# Nanobody design against a histidine kinase/HSP90-like ATPase domain

The target is a histidine kinase/HSP90-like ATPase domain-containing protein from Saccharomonospora.

Target sequence: MSNRTVEVTVEADPLLVPVVRNVAADLAIRLDLQLDTIADLRLAVDETCGLLLARAATPTTLRTRFTLGDGTITARTELCCREGTALPDNGLGWHMLTALVRSVRCYHTCGAGGEKLAVIEFTTGDL

Starting nanobody, numbered sequentially like the target: QVQLVESGGGLVRTGGSLRLSCAASGSSLTTYLVKWYRQAPGLQREWIATITPSGKANYASSVEGRFTGSRENEETVYLYLNNLEPEDTAVYYCEVYQGFWPPSYWGQGTQVTVSS

This is the structural model for those sequences.
Amino acid sequence: MSNRTVEVTVEADPLLVPVVRNVAADLAIRLDLQLDTIADLRLAVDETCGLLLARAATPTTLRTRFTLGDGTITARTELCCREGTALPDNGLGWHMLTALVRSVRCYHTCGAGGEKLAVIEFTTGDL
Amino acid sequence: QVQLVESGGGLVRTGGSLRLSCAASGSSLTTYLVKWYRQAPGLQREWIATITPSGKANYASSVEGRFTGSRENEETVYLYLNNLEPEDTAVYYCEVYQGFWPPSYWGQGTQVTVSS
């Protein structure tokens, strides 16, 4: 125990989202988070992945970096997005995500090869 | 296949209150996210509230401050409708999301009618 980060990379395929969710749940258990918080976290990962997958430039990978803090998990999920796609900063999926976590934001950034990445980053934990 | 039942609708005067219920037949809702929608005649279905497994809630601006979502037991999620107005007249629906792709489930709806 003591690992500050865990990173998961999967093909950008909805069938692989459970892998990311299961890693998140395992980390939350190791942090001794409440069962209700873990339930919220699992849904937050699902929704994050879903919002990004809807915008994916196929083929691409979906990469999540989990950072463990003092009773908190920060999940930064990214993938290469199609040109001209808007960030998922409104709508029902985004609204659901803001309810599930303590804080969340999204942005674009550049990948190492110059590709456009869409990123959703959230933090949650017991309060 | 989860079968959802909304209940608690009815006829109420302006300023009145109702409690709506969303229950799954034979299942606990403790791990489900529950969303509430309403649909007035001739209009599209409108999202109004989200209640997370941990009991956190977000609301549409049209109902914020008047409607409250609550988890009071493992089987049922409630939506309290207070200070009702005629424009709140609609069929109210719940939708549950259980965290694996793709299924979400809907109920048949419960009618709320607010008279002047």

Nothing here was tested at the bench: all structures and effects on binding are computed predictions.

## 1. T52N and K56Y

Q: The starting nanobody is the first incumbent, or best design so far. How does it respond to T52N and K56Y in CDR2?

A: The variant is inferior by the score. Neither design has a reliable modelled position on the target, so contacts cannot explain the difference or divide it between the mutations.

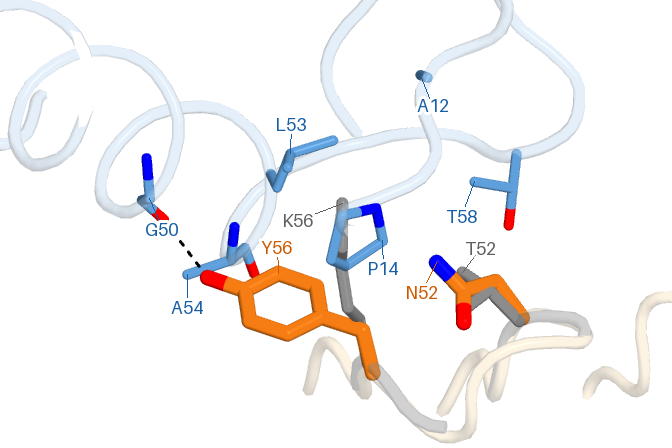
T52N and K56Y near target Pro14, Gly50 and Leu53, with the old binder laid onto the new pose, old side chains in gray, new ones in orange and target residues in blue. In every panel, a dashed line is a polar contact in that particular model; only those that persist from model to model count as bonds in the text.

## 2. S54R and G99Y

Q: What comes of larger side chains in two loops, S54R in CDR2 and G99Y in CDR3?

A: A predicted loss. The pair adds a positive charge and an aromatic ring, but placement remains uncertain, and neither mutation can be singled out.

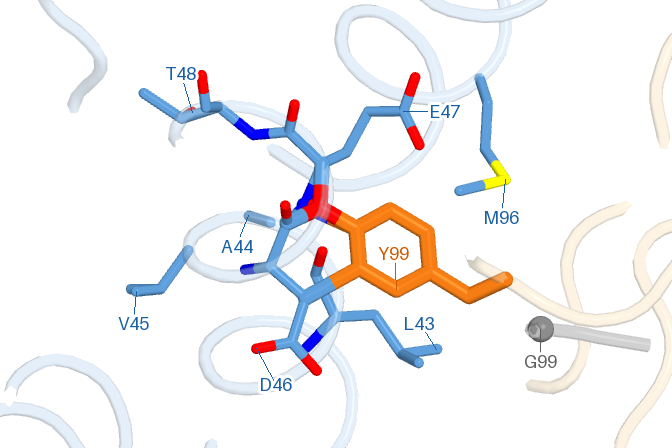
G99Y near target Leu43, Asp46 and Glu47, with the old binder laid onto the new pose.

## 3. Y97G

Q: What happens when Y97G removes an aromatic side chain from CDR3?

A: By the score, this is inferior to the incumbent. Glycine offers little surface and loosens the backbone, though there is no dependable pose in which to check either effect.

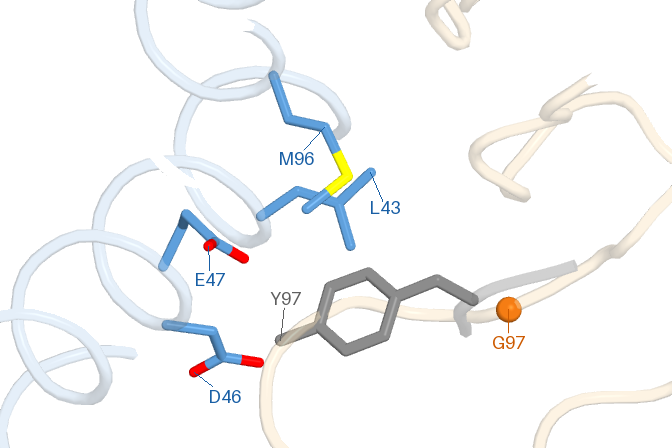
Y97G with target Leu43, Asp46, Glu47 and Met96.

## 4. Y97N

Q: How does a small polar amide fare at the same position, in Y97N?

A: It brings a predicted loss, again with no settled pose. Both replacements lack tyrosine's ring, which suggests that its size or shape matters.

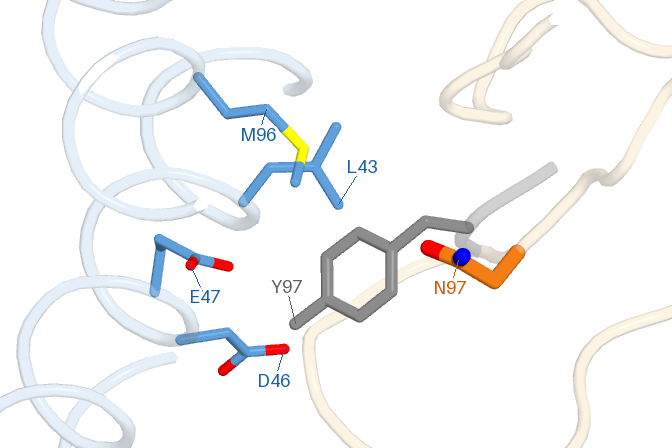
Y97N with target Leu43, Asp46, Glu47 and Met96.

## 5. P53G

Q: What does P53G do by making CDR2 more flexible?

A: The variant is inferior by the score. Proline may hold the loop in a useful shape, but the docking is too uncertain to show this.

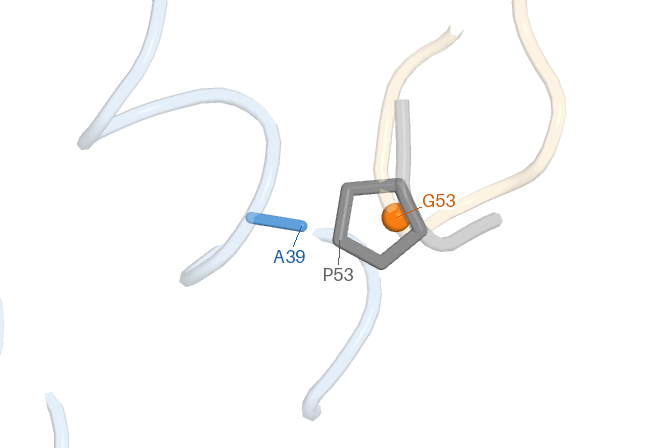
P53G near target Ala39, with the old binder laid onto the new pose.

## 6. K56R

Q: What follows from K56R, which exchanges one positive residue for another in CDR2?

A: A predicted gain, and this variant becomes the incumbent. A credible pose now appears. Binder Arg56 forms a salt bridge with target Asp40, rests against target Ala99 and Leu127, and hydrogen-bonds to the backbone of target Gly125.

Arginine's broad guanidinium group can pack and donate hydrogen bonds at once. This seems to outweigh the like charge of target Arg102 nearby.

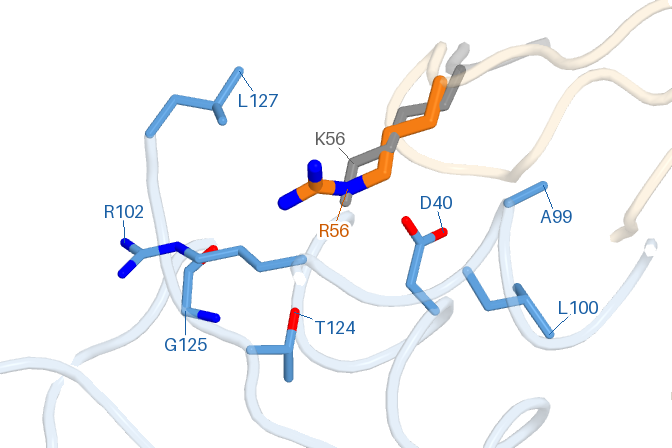
K56R with target Asp40, Ala99, Arg102, Gly125 and Leu127.

## 7. G99V

Q: With Arg56 in place, how does G99V affect CDR3?

A: It causes a large predicted loss. Binder Gly99 only grazes target Leu43 and Asp46, yet with valine the pose becomes unreliable. The branched side chain may not fit, or the loop may need a bend that glycine makes easily.

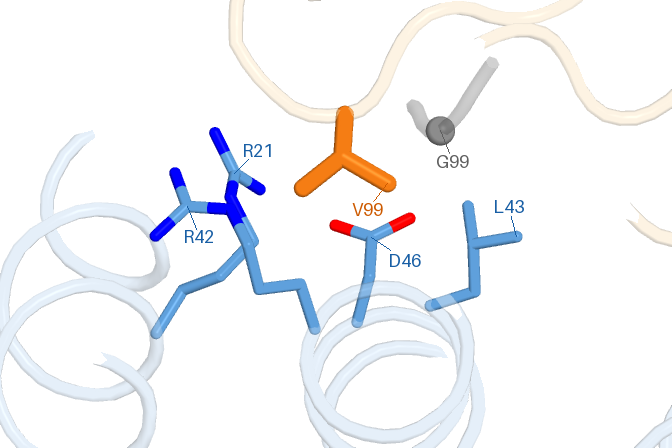
G99V with target Arg21, Arg42, Leu43 and Asp46.

## 8. Y97G

Q: What does Y97G do on the Arg56 background?

A: The result is inferior by the score. In the incumbent, binder Tyr97 lies against target Leu43 and Met96. Glycine cannot cover these hydrophobic side chains, which may be why the variant has no trustworthy pose.

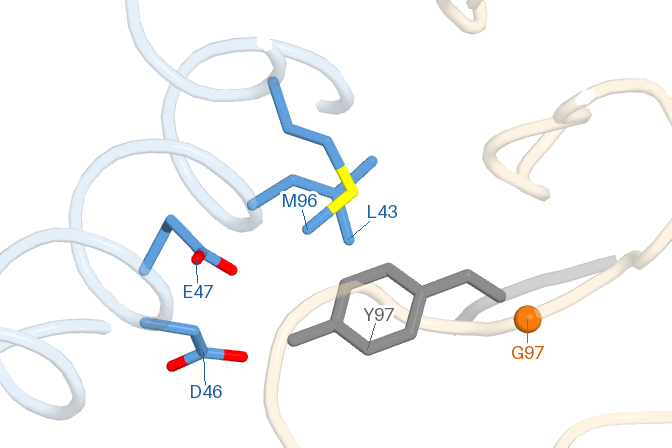
Y97G on the Arg56 background, with target Leu43, Glu47 and Met96.

## 9. Y97F

Q: And Y97F, which keeps the ring and removes only the hydroxyl?

A: This is a predicted loss too, and the pose is again uncertain. Phenylalanine should be able to pack on target Leu43 and Met96, so the incumbent's contacts do not explain the result. Tyrosine's hydroxyl apparently matters as well as its ring.

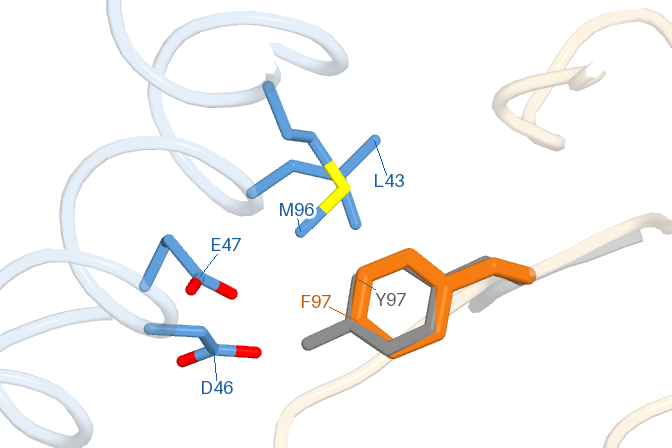
Y97F with target Leu43, Asp46, Glu47 and Met96.

## 10. T31Y

Q: What is the effect of placing an aromatic ring in CDR1 with T31Y?

A: The score is essentially unchanged, and the incumbent stays. Binder Thr31 brushes target Ala39 and Leu43, whereas tyrosine settles against target Leu35, Asp36 and Ala39. Firmer contact with this patch evidently brings no net benefit.

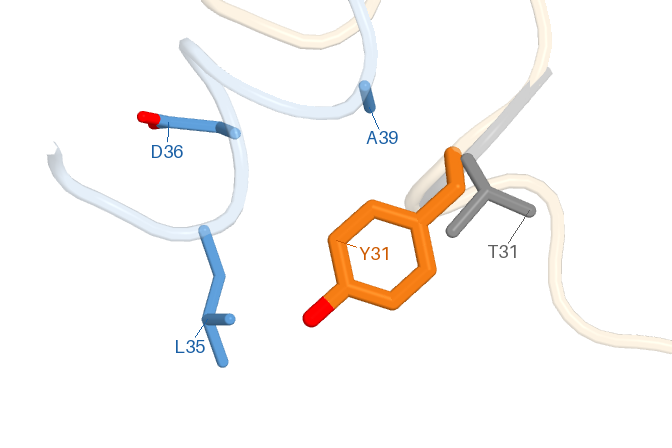
T31Y with target Leu35, Asp36 and Ala39.

## 11. F100L

Q: What happens when F100L trades a CDR3 ring for a branched aliphatic chain?

A: A large predicted gain makes this the new incumbent. Binder Phe100 packed only against target Asp46. Leucine keeps that contact, adds target Val17 and Gly50, and hydrogen-bonds to Asp46 through its own backbone.

A glycine in a helix leaves a shallow hollow on the surface. Leucine plausibly fits between target Gly50 and Val17 better than a rigid ring does.

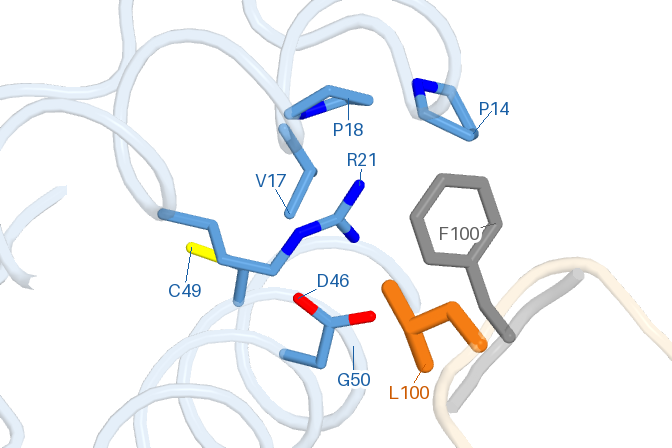
F100L with target Val17, Asp46, Cys49 and Gly50.

## 12. R56K

Q: Now that the incumbent carries K56R and F100L, what does the reversion R56K do?

A: Lysine is inferior by the score. It retains the salt bridge to target Asp40 and hydrogen-bonds to the backbone of target Leu100. However, it gives up arginine's packing against target Ala99, Leu100 and Leu127.

The close approach to target Arg102's like charge also disappears, without rescuing the variant. Arginine's shape therefore seems to contribute beyond its charge.

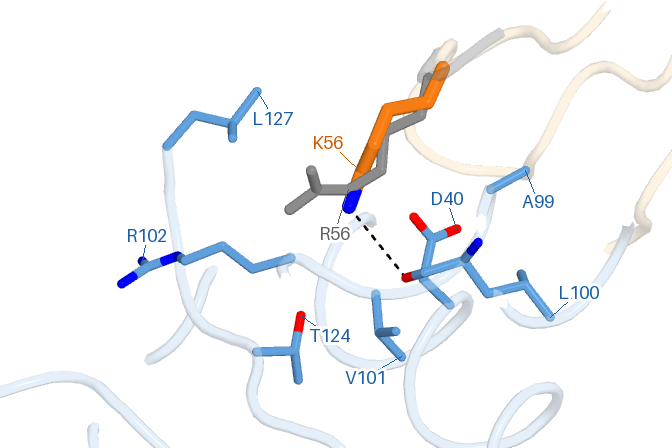
R56K with target Asp40, Ala99, Leu100, Arg102 and Leu127.

## 13. L100I

Q: How does leucine's isomer compare in CDR3, in L100I?

A: It is far inferior by the score. Binder Ile100 still contacts target Val17 and Asp46 and keeps the backbone hydrogen bond, but it no longer packs on target Gly50. Isoleucine branches closer to the backbone, which probably puts the same bulk in a less useful place.

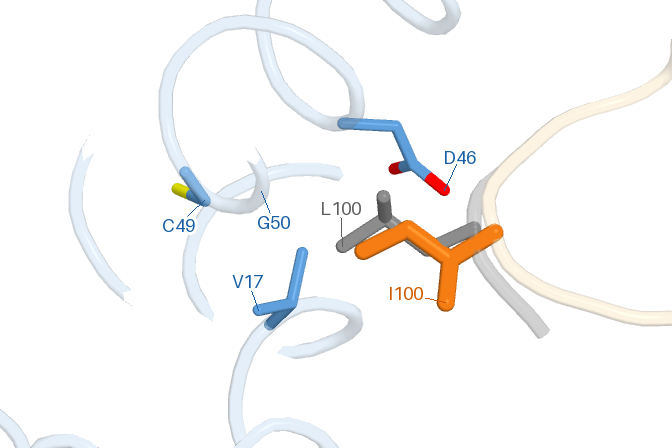
L100I with target Val17, Asp46, Cys49 and Gly50.

## 14. L100M

Q: What about a longer, unbranched chain there, with L100M?

A: The outcome is a predicted loss, though smaller than isoleucine's. Methionine preserves leucine's contacts with target Val17, Asp46 and Gly50, including the backbone hydrogen bond, and also reaches target Pro14. The contacts alone do not account for the loss; ordering a more flexible chain may carry a cost.

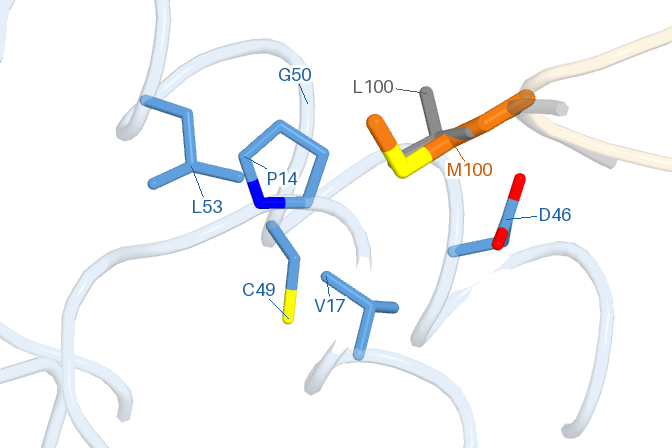
L100M with target Pro14, Val17, Asp46 and Gly50.

## 15. N58I

Q: What results when N58I makes a polar CDR2 position hydrophobic?

A: A large predicted loss. Binder Asn58 hydrogen-bonds to target Thr98 and touches Ala99, while isoleucine packs on target His95 and Met96 instead.

Other contacts shift too. Binder Thr52 loses its hydrogen bond to target Asp40 and its packing on Ala99, and binder Leu33 moves from target Leu100 to Leu43. New contacts from binder Arg56 to the target Ala99 backbone and from binder Leu100 to target Cys49 do not compensate. The cost likely reflects this wider rearrangement.

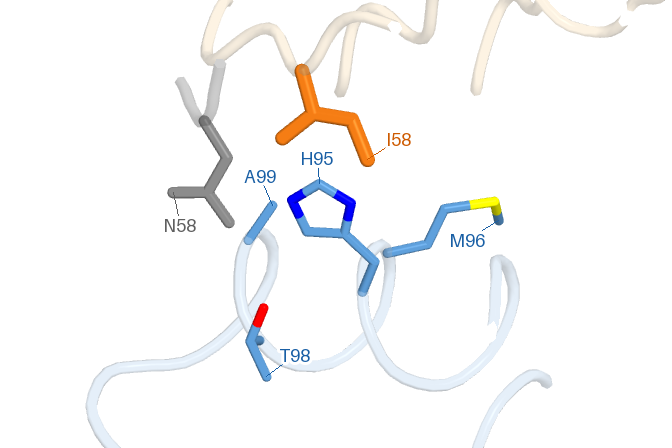
N58I with target His95, Met96, Thr98 and Ala99.

## 16. L33F

Q: What does enlarging a hydrophobic CDR1 residue with L33F do?

A: By the score, the variant is far inferior. Binder Leu33 nestles against target Met96 and Leu100, but with phenylalanine the nanobody can no longer be placed confidently. The ring is probably too bulky for this space.

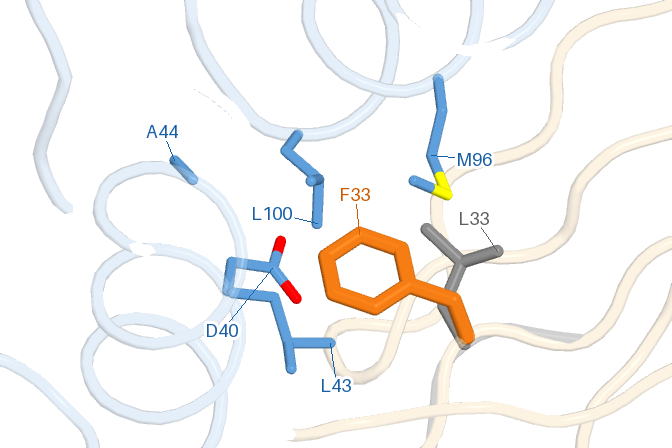
L33F near target Leu43, Met96 and Leu100, with the variant laid onto the earlier design's pose.

## 17. Q98G and W101F

Q: How do two smaller CDR3 residues, Q98G and W101F, fare together?

A: The pair is superior by the score and joins K56R and F100L in the incumbent. Binder position 98 only skims target Leu43, before and after. Binder Trp101 had no lasting target contact, whereas Phe101 lies against target Pro14 and Leu15.

These nonpolar residues suit an aromatic ring, and glycine may help the loop turn. Neither mutation was tried alone, so the credit belongs to the pair.

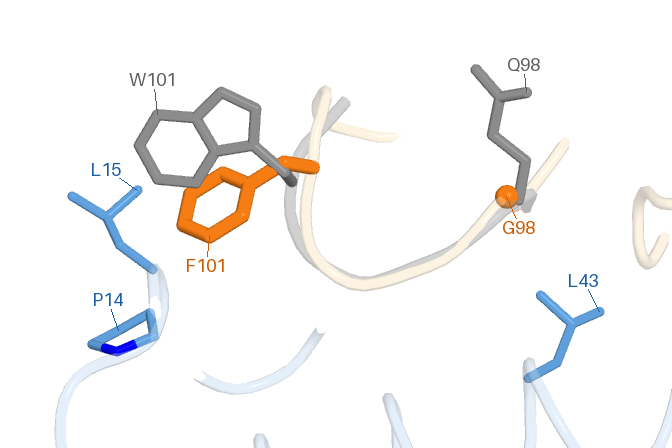
Q98G and W101F with target Pro14, Leu15 and Leu43.

## 18. T30S and L100F

Q: What happens with T30S in CDR1 and L100F, a return to the original CDR3 residue?

A: Together they give a large predicted loss. Binder position 30 makes no stable target contact with either side chain. Binder Phe100 keeps target Asp46, Gly50 and the backbone hydrogen bond, but exchanges target Val17 for Pro14. A hydrogen bond from binder Asn58 to target Thr98 appears without offsetting the loss.

The earlier comparison of phenylalanine and leucine makes L100F the likelier cause, though T30S cannot be excluded.

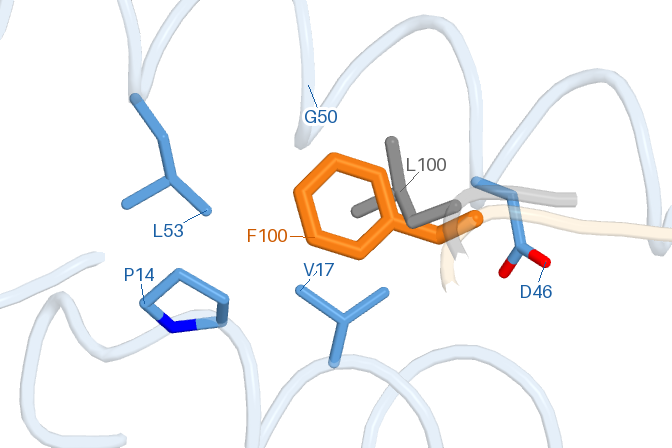
L100F with target Pro14, Val17, Asp46 and Gly50.

## What the predictions favor

The best design is variant 17, carrying K56R, Q98G, F100L and W101F. It is far superior to the start by the score, and its predicted interface is moderately confident.

Final sequence: QVQLVESGGGLVRTGGSLRLSCAASGSSLTTYLVKWYRQAPGLQREWIATITPSGRANYASSVEGRFTGSRENEETVYLYLNNLEPEDTAVYYCEVYGGLFPPSYWGQGTQVTVSS

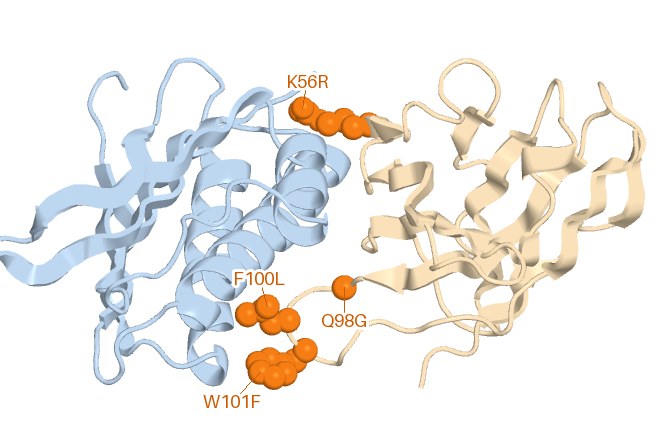
The final complex, with the target in pale blue, the binder in pale orange and side chains that differ from the start as orange spheres.

Around target Asp40, the predictions favor a polar network from CDR2. Binder Arg56 supplies the salt bridge and, in the final model, a hydrogen bond to the target Val101 backbone. Binder Thr52 and Ser54 also hydrogen-bond to Asp40. Beside them, binder Pro53 packs on target Ala39, Asp40 and Leu43, and binder Asn58 rests on target Ala99.

The hydrophobic surface formed by target Leu43, Met96 and Leu100 appears to need closely fitted partners. Binder Leu33 covers Met96 and Leu100, while binder Tyr97 covers Leu43 and Met96. In the final model Tyr97 also hydrogen-bonds to target Glu47, a possible reason for preferring it to phenylalanine. Binder Lys35 and framework Trp47 add packing on target Met96 and Leu92 respectively, though neither was varied.

At target Val17, Asp46 and Gly50, leucine is the favored side chain among those tried at binder position 100, with its backbone hydrogen-bonded to Asp46. The predictions favor glycine just before it at 99, and the Gly98 and Phe101 pair, whose ring reaches target Pro14 and Leu15.

The binder substitutions to avoid are phenylalanine at 33, lysine at 56, isoleucine at 58, valine at 99, the tested replacements for Tyr97, and isoleucine, methionine or phenylalanine at 100. Against this target, the predictions favor a precise side-chain fit over added bulk or extra contact.